Designing a minibinder against a DUF4440 domain-containing protein

The target is a DUF4440 domain-containing protein from the Bacteroidota/Chlorobiota group.

Target sequence: MKKQTLIFLLIMLVTSSYAHAADSVPAKIIALEKAALEKWNNGDPSGYLSLSASDVVYFDPSLPQRLNGIEALTKYYEPVKGQIHVDRYEMLHPLVQSTEKMAVLTFNLVSYQGEKASRWNCTEVYRLEDDGNWKIIQTHWSPVQPFANK

Starting binder sequence: NDYIDIAKKLLKFAKTNKDKKEIKKALKKLEKVIDAAYDGGYFSDFEHFFFFIMIARIFYALENDDDDEEVLKEASSILKKMLRFLQ

A model of the two together, with the target as the first chain:
């Protein structure tokens, strides 16, 4: 009886640790972001579009006001489809702050095209949907340096 | 500097033009000038992105077979924004 109880406790602890390493909310959110970003870097916005909720909102520094909804975001991305080519990127200092149903990812991005580096800051807000999938509900991009230093 | 002056001339030409083919030619030259300015450190990452997005929107509009008047009006609005940005 005691040996069987200890074996069940050990199995439960091992499976819990293994599951946490594979399925933690921060790790999952970062993986979702990287997968979408890697498609984007090859000129394919479909990664971000499929990851985005129907009620997504979007900011970047070229926009005079917030974009609202997946339809507006899809139209905004259409002109740049196939136009983006990033050879390599670095996601720096990724941090996930979450509740059971909401996660905020912040990171710095360095995107490379050859030796040229483009530097950005990002906030992505994710919501856990009723179907169990995490979706982006808010995206915000800002430049690290908005003006040239020359 | 020379990049900014060249970009302004290309934008002014494109903004006053009614020929989609001539607008596209000017924009392809502008892309090269913007990239050279960025490589030379005259544009930040934001400034380069701004022109990239605006030029992409004009090309997308010009490739559609929509009403030429509305397409040219949209292109002119974006070209005005880019020109103001350089001033």
């Amino acid at each position: 009886m005691k040996k069987q109880t200890l074996i069940f406790l050990l199995i439960m602890l091992v499976t819990s640790s293994y599951a946490h390493a594979a399925d933690s909310v921060p790790a999952k959110i970062i993986a979702l972001e990287k997968a979408a970003l890697e498609k984007w870097n090859n000129g394919d916005p479909s990664g971000y579009l499929s990851l985005s909720a129907s009620d997504v909102v979007y900011f970047d520094p070229s926009l005079p006001q917030r974009l609202n909804g997946i339809e507006a975001l899809t139209k905004y991305y259409e002109p740049v489809k196939g136009q983006i080519h990033v050879d390599r990127y670095e996601m720096l200092h990724p941090l996930v702050q979450s509740t059971e149903k909401m996660a905020v990812l912040t990171f710095n991005l360095v995107s490379y095209q050859g030796e040229k580096a483009s530097r950005w800051n990002c906030t992505e807000v994710y919501r856990l949907e009723d179907d169990g999938n995490w979706k982006i509900i808010q995206t915000h991009w800002s430049p690290v340096q908005p003006f040239a230093n020359k | 500097n020379d990049y900014i002056d060249i970009a302004k001339k290309l934008l002014k030409f494109a903004k006053t033009n009614k020929d989609k083919k001539e607008i596209k030619k000017a924009l392809k030259k502008l892309e090269k000038v913007i990239d050279a300015a960025y490589d030379g450190g005259y544009f930040s990452d934001f400034e380069h992105f701004f022109f990239f997005i605006m030029i992409a929107r004009i090309f997308y509009a010009l490739e559609n077979d929509d009403d030429d008047e509305e397409v040219l009006k949209e292109a002119s609005s974006i070209l005005k924004k880019m020109l103001r940005f350089l001033q």

All structures and effects on binding described here are computer predictions, with nothing measured in the lab.

What does G41L/F43W/Y60K do to the starting binder? Its loop residues G41 and F43 only graze the target's A148, while Y60, on helix 3, lies against the target's E78 and P79 and hydrogen bonds to E78. The candidate is predicted to impair binding, so the start remains the working design. The larger loop residues add little contact, and K60 keeps both neighbors but loses the hydrogen bond. The contacts don't single out a cause.

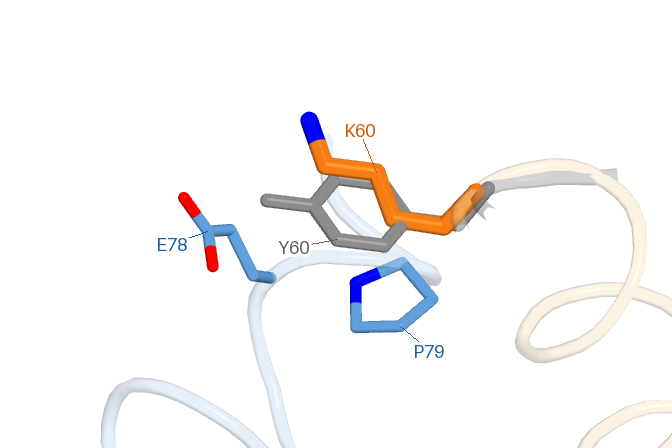
Y60K beside the target's E78 and P79, with the old side chain in gray, the new one in orange and target residues in blue. Throughout, dashed lines are the polar contacts of just the one model drawn; the description keeps to bonds found in a majority of the models.

Can leucine take over two helix 3 positions, as in D45L/F52L? The binder's D45 rests on the target's S118 and W120 and hydrogen bonds to the backbone of R119, and F52 sits against the target's V80, Q83 and I84. The modelled interaction gets much weaker, and the binder has no reliable placement. Leucine cannot make aspartate's hydrogen bond and covers less surface than phenylalanine, so either loss could be responsible.

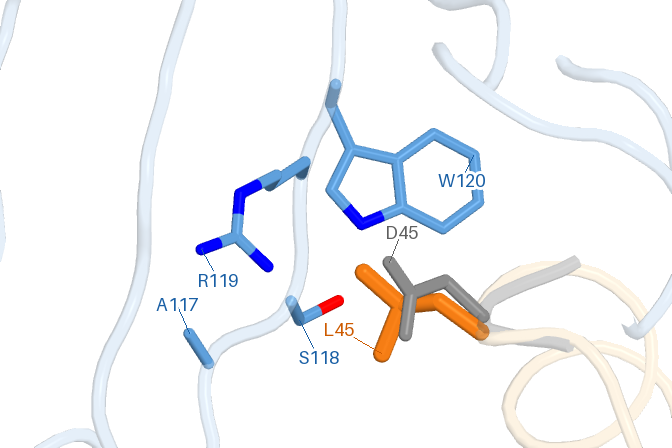
D45L, laid onto the working design's pose, with the target's A117, S118, R119 and W120.

How about Y38N/D45K? Y38, on the binder's helix 2, leans on the target's K116, and D45 holds the backbone of the target's R119. This pair is predicted to impair binding severely, leaving the complex uncertain. Lysine cannot accept a hydrogen bond and brings positive charge near K116 and R119, which probably hurts, though losing the ring at 38 may matter too.

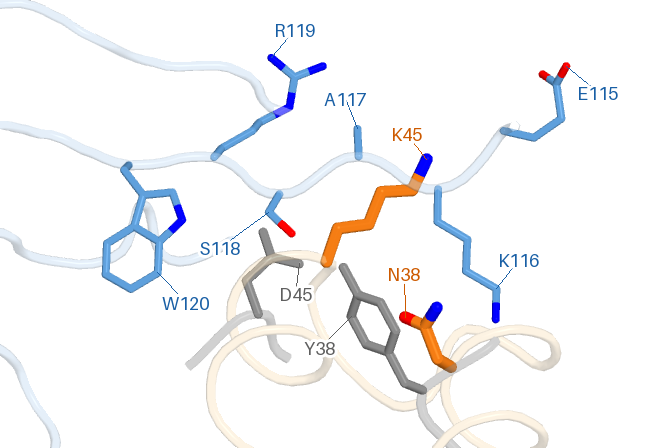
D45K and Y38N with the target's stretch from E115 to W120.

What happens with G40A/S44N/L83I? The binder's G40 and L83 have no lasting contact with the target, while its loop residue S44 hydrogen bonds to the backbone of the target's P146 and touches F147. Predicted binding falls sharply, and no convincing arrangement emerges. S44N is the only mutation at a contact, but the others could disturb the binder's own fold.

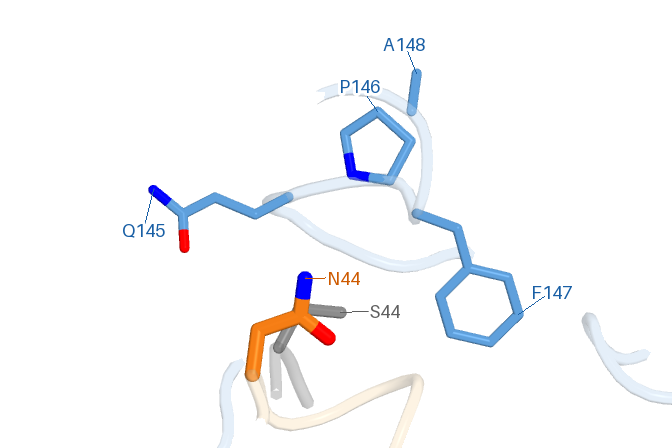
S44N with the target's Q145, P146, F147 and A148.

Does Y42W/F49E/F52M suit this surface? The binder's Y42 brushes the target's A148 and K150, F49 nestles among the target's D60, P61, S62 and W120, and F52 covers the patch around V80. The modelled interaction becomes far weaker, with no dependable binding position. F49E is a plausible cause, since it replaces a well-packed ring with a negative charge beside the target's D60, but the ring at 52 disappears as well.

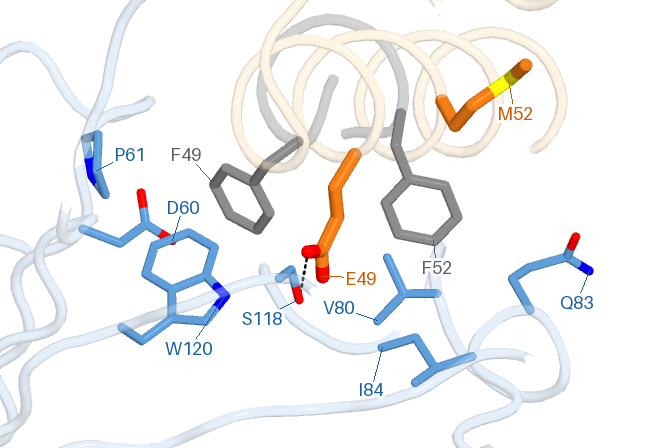
F49E and F52M with the target's D60, P61, V80, Q83, I84, S118 and W120.

What comes of K12E/Y60H? K12, on the binder's helix 1, makes no regular target contact, and Y60 is the residue that hydrogen bonds to the target's E78. The pair is predicted to improve binding and becomes the working design. E12 stays clear of the target, and H60 lies on E78 and P79 without the hydrogen bond, so that bond appears dispensable. A compact ring may fit well here, or the charge reversal at 12 may help indirectly.

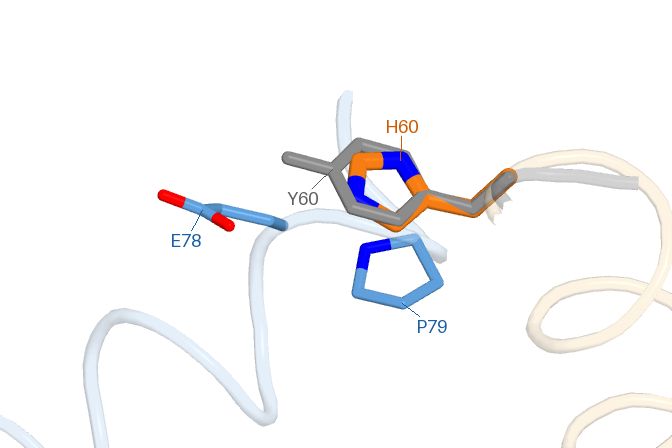
Y60H with the target's E78 and P79.

Where does Y38W/S44N lead? In the working design, Y38 touches the target's K116 and hydrogen bonds through its backbone to that residue, as well as to the backbone of the target's A117. S44 meets the target's P146 and F147. The modelled interaction gets weaker, and neither mutation is kept. W38 spreads onto A117 and S118 but loses the bond to A117, while N44 keeps the P146 bond and gives up F147. The binder's D45 also slips off the target's W120, suggesting that the larger residues nudge this region out of place.

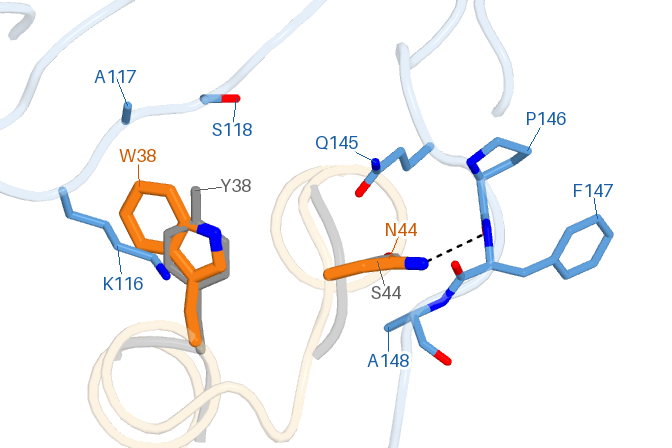
Y38W and S44N with the target's K116 to S118 and Q145 to A148.

What is the effect of F13I/F50Y/M54H? The binder's F13 has no persistent target contact, F50 rests on the target's S62, and M54 just reaches that serine. These mutations are predicted to impair binding and are set aside. The new residues make the same contacts as the old, and the binder's S44 even picks up the target's A148, so the interface offers no clear explanation.

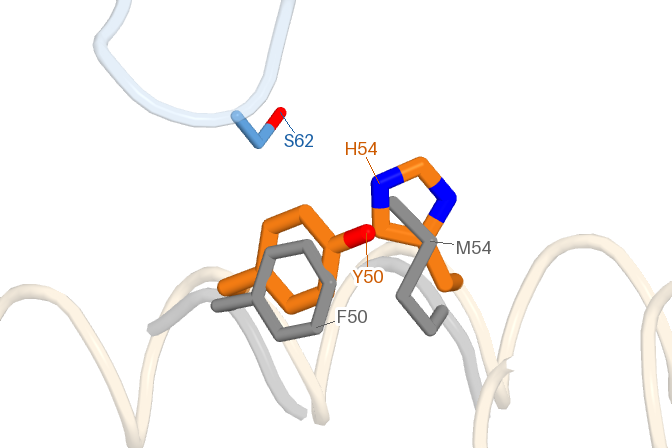
F50Y and M54H with the target's S62.

How does F49K/F50Y/A56G fare? The binder's F49 fills the space between the target's D60 to S62 loop and W120, F50 adjoins S62, and A56 sits on the target's P79. The modelled interaction weakens greatly, and the binder's position becomes uncertain. Although lysine could in principle pair with D60, this site seems to favor a ring over either charge. Glycine at 56 may also loosen helix 3.

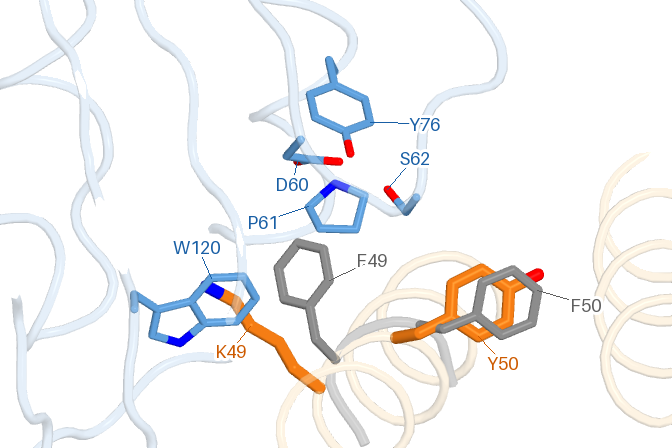
F49K and F50Y with the target's D60, P61, S62, Y76 and W120.

And Y42W/F50Y/I53M? The binder's Y42 skims the target's A148, F50 contacts S62, and I53 only just reaches the target's S62, Y76 and V80. The modelled interaction gets stronger, and all three mutations enter the working design. M53 now fits snugly against those same residues, probably because methionine reaches farther than isoleucine. W42 lies against the target's K150, which also gains a hydrogen bond from the backbone of the binder's G40, and Y50 stays on S62. Positions 42 and 53 look like the main contributors, but neither is tested alone.

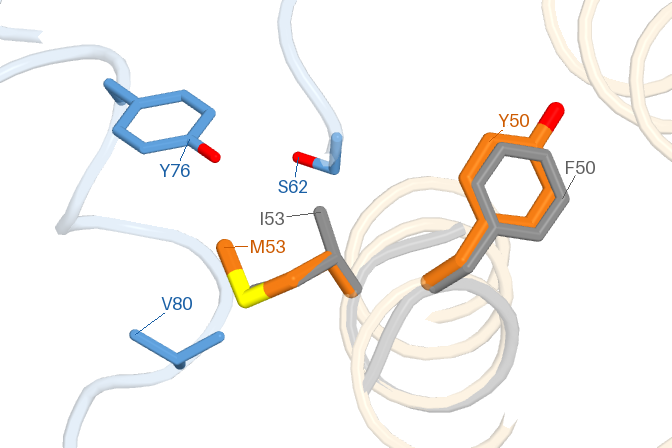
I53M and F50Y with the target's S62, Y76 and V80.

What does N17S/Y38W/S44N do in this new setting? The binder's N17 is a loop residue without a stable target contact, Y38 engages the target's K116 and A117, and S44 engages P146 and F147. The combination is predicted to impair binding and is dropped. S17 adds no contact, W38 again lacks the A117 bond, and N44 now bonds to the backbone of the target's Q145 and F147. The binder's G40 loses K150, and D45 again loses W120, which supports the idea that Y38W and S44N together unsettle their neighbors.

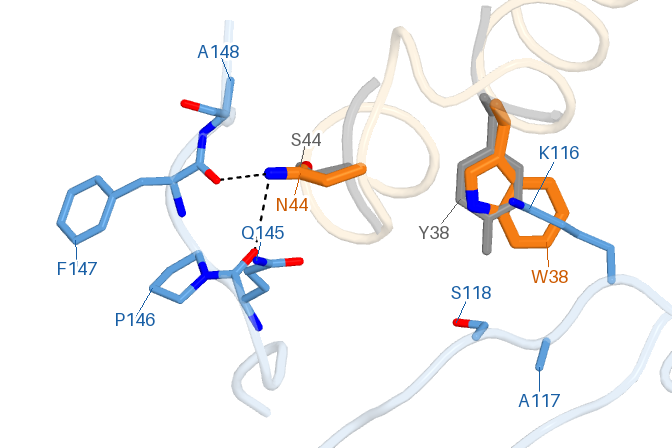
S44N and Y38W with the target's K116 to S118 and Q145 to A148.

What follows from R57A/F85W? The binder's R57 lies across the target's P79, while F85, on helix 4, has no consistent target contact. Predicted binding is much worse. A57 hardly reaches P79, and farther off, the binder's Y38 stops packing on the target's K116 and D45 loses both its R119 bond and W120. A salt bridge from the binder's D39 to K116 does not make up for this. The interface seems to shift, through lost support at 57, extra bulk at 85 or both.

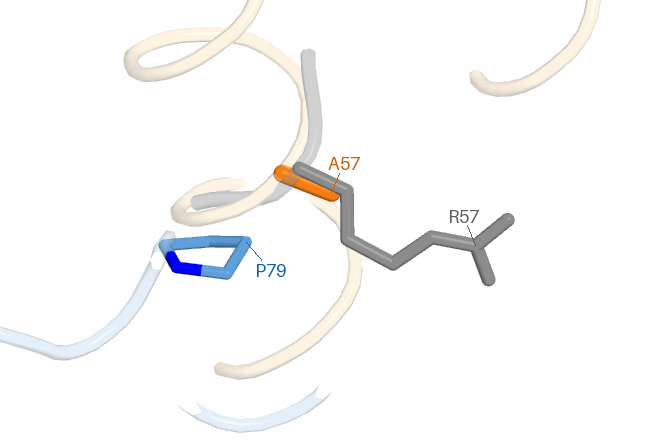
R57A with the target's P79.

Is there room for F49Y/A56K? The binder's F49 is surrounded by the target's D60, P61, S62 and W120, and A56 touches P79. The modelled interaction is essentially unchanged, so the working design stays. Y49 preserves the ring's packing and adds hydrogen bonds to the target's D60 and Y76. K56 extends to the target's V80 and Q83, bonding to the latter, while the binder's Y38 loses its A117 bond. The new polar contacts may simply repay the cost of shedding water.

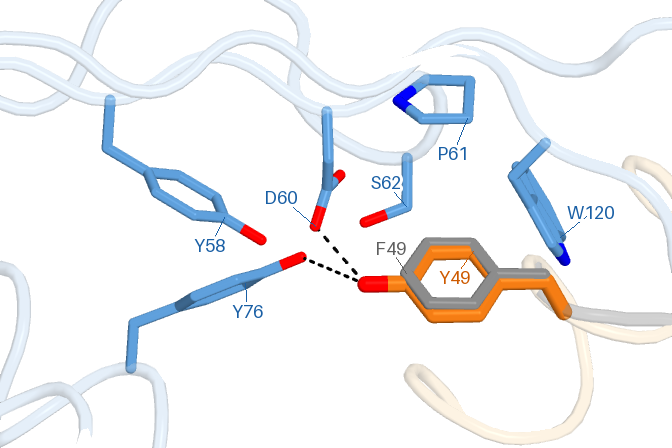
F49Y with the target's Y58, D60, P61, S62, Y76 and W120.

What about F46Y/M54K/N64K? The binder's F46 sits among the target's P61, P143 and P146, M54 grazes S62, and N64 has no steady partner on the target. This candidate is predicted to impair binding heavily. Y46 loses P143, K54 bonds to the backbone of S62, and K64 finds no partner. Elsewhere, the binder's R57 leaves P79, its S44 gains A148, and the target's K150 bonds to the binder's F85 backbone instead of G40. A hydroxyl may fit poorly among the prolines, though the lysines could share the blame.

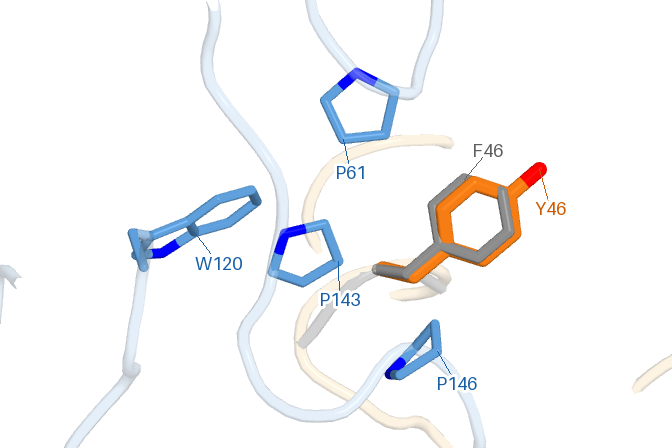
F46Y with the target's P61, W120, P143 and P146.

How does the middle of helix 3 respond to F49E/Y50L/M53Y? The binder's F49 packs between the target's D60 loop and W120, Y50 touches S62, and M53 meets S62, Y76 and V80. The modelled interaction gets far weaker, and no trustworthy complex forms. This matches the earlier candidates with a charge at 49, although a rigid tyrosine at 53 could also crowd the site.

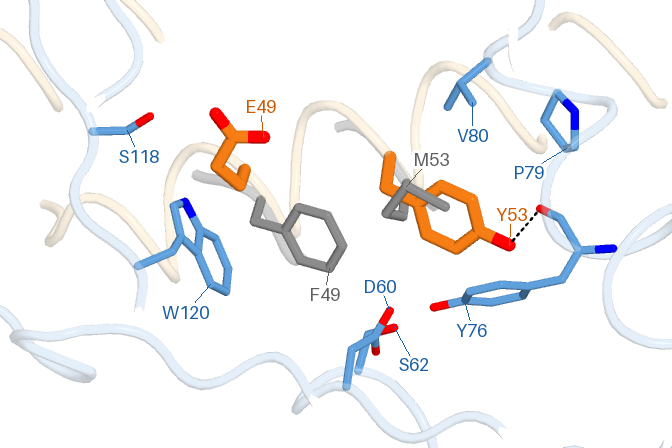
M53Y and F49E with the target's D60, S62, Y76, P79, V80, S118 and W120.

What difference does G40A/A56H make? The backbone of the binder's G40 hydrogen bonds to the target's K150, and A56 rests on the target's P79. Predicted binding stays about level, and the mutations are not adopted. A40 loses the K150 bond, while H56 keeps P79 and reaches Q83. Both effects may be small, or they may cancel.

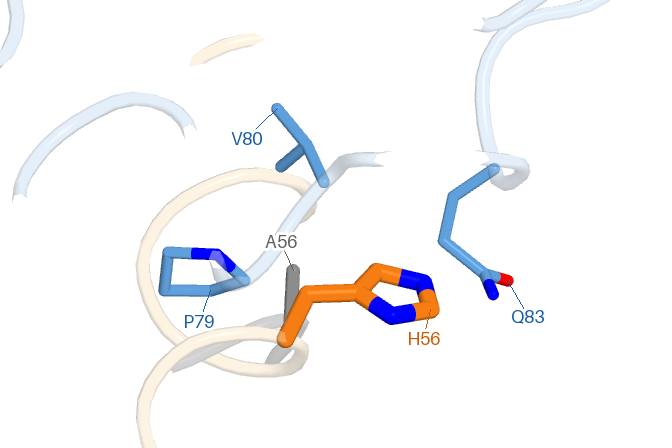
A56H with the target's P79, V80 and Q83.

The best design overall carries K12E/Y42W/F50Y/I53M/Y60H. It is predicted to bind better than the start, with a confidently modelled interface.

Final binder sequence: NDYIDIAKKLLEFAKTNKDKKEIKKALKKLEKVIDAAYDGGWFSDFEHFYFFMMIARIFHALENDDDDEEVLKEASSILKKMLRFLQ

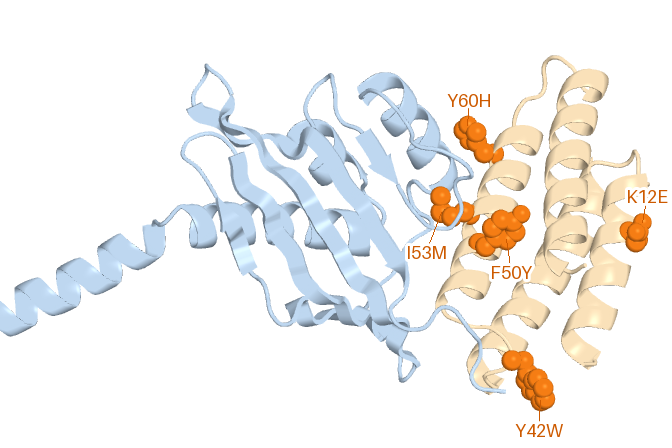
The final complex, with the target in pale blue, the binder in pale orange and side chains that differ from the start as orange spheres.

The predictions favor a binder whose helix 3 carries the interface, with the caveat that mutations always came in groups. They favor aspartate at 45 to hold the target's R119 backbone, phenylalanine at 46 among the target's prolines, an aromatic ring at 49 between the target's D60 and W120, and phenylalanine at 52 over its V80 and I84. Further support comes from the binder's Y50 on the target's S62, flexible M53 against Y76 and V80, and R57 and H60 around P79. Binder position 56 appears to tolerate larger residues. Just before helix 3, the favored binder residues are Y38 along the target's K116 and A117, W42 against K150, and a small S44 beside P146. The predictions argue against charging position 49, replacing D45 with leucine or lysine, removing the ring at 52, enlarging 38 and 44 together, and counting on extra hydrogen bonds alone to strengthen binding.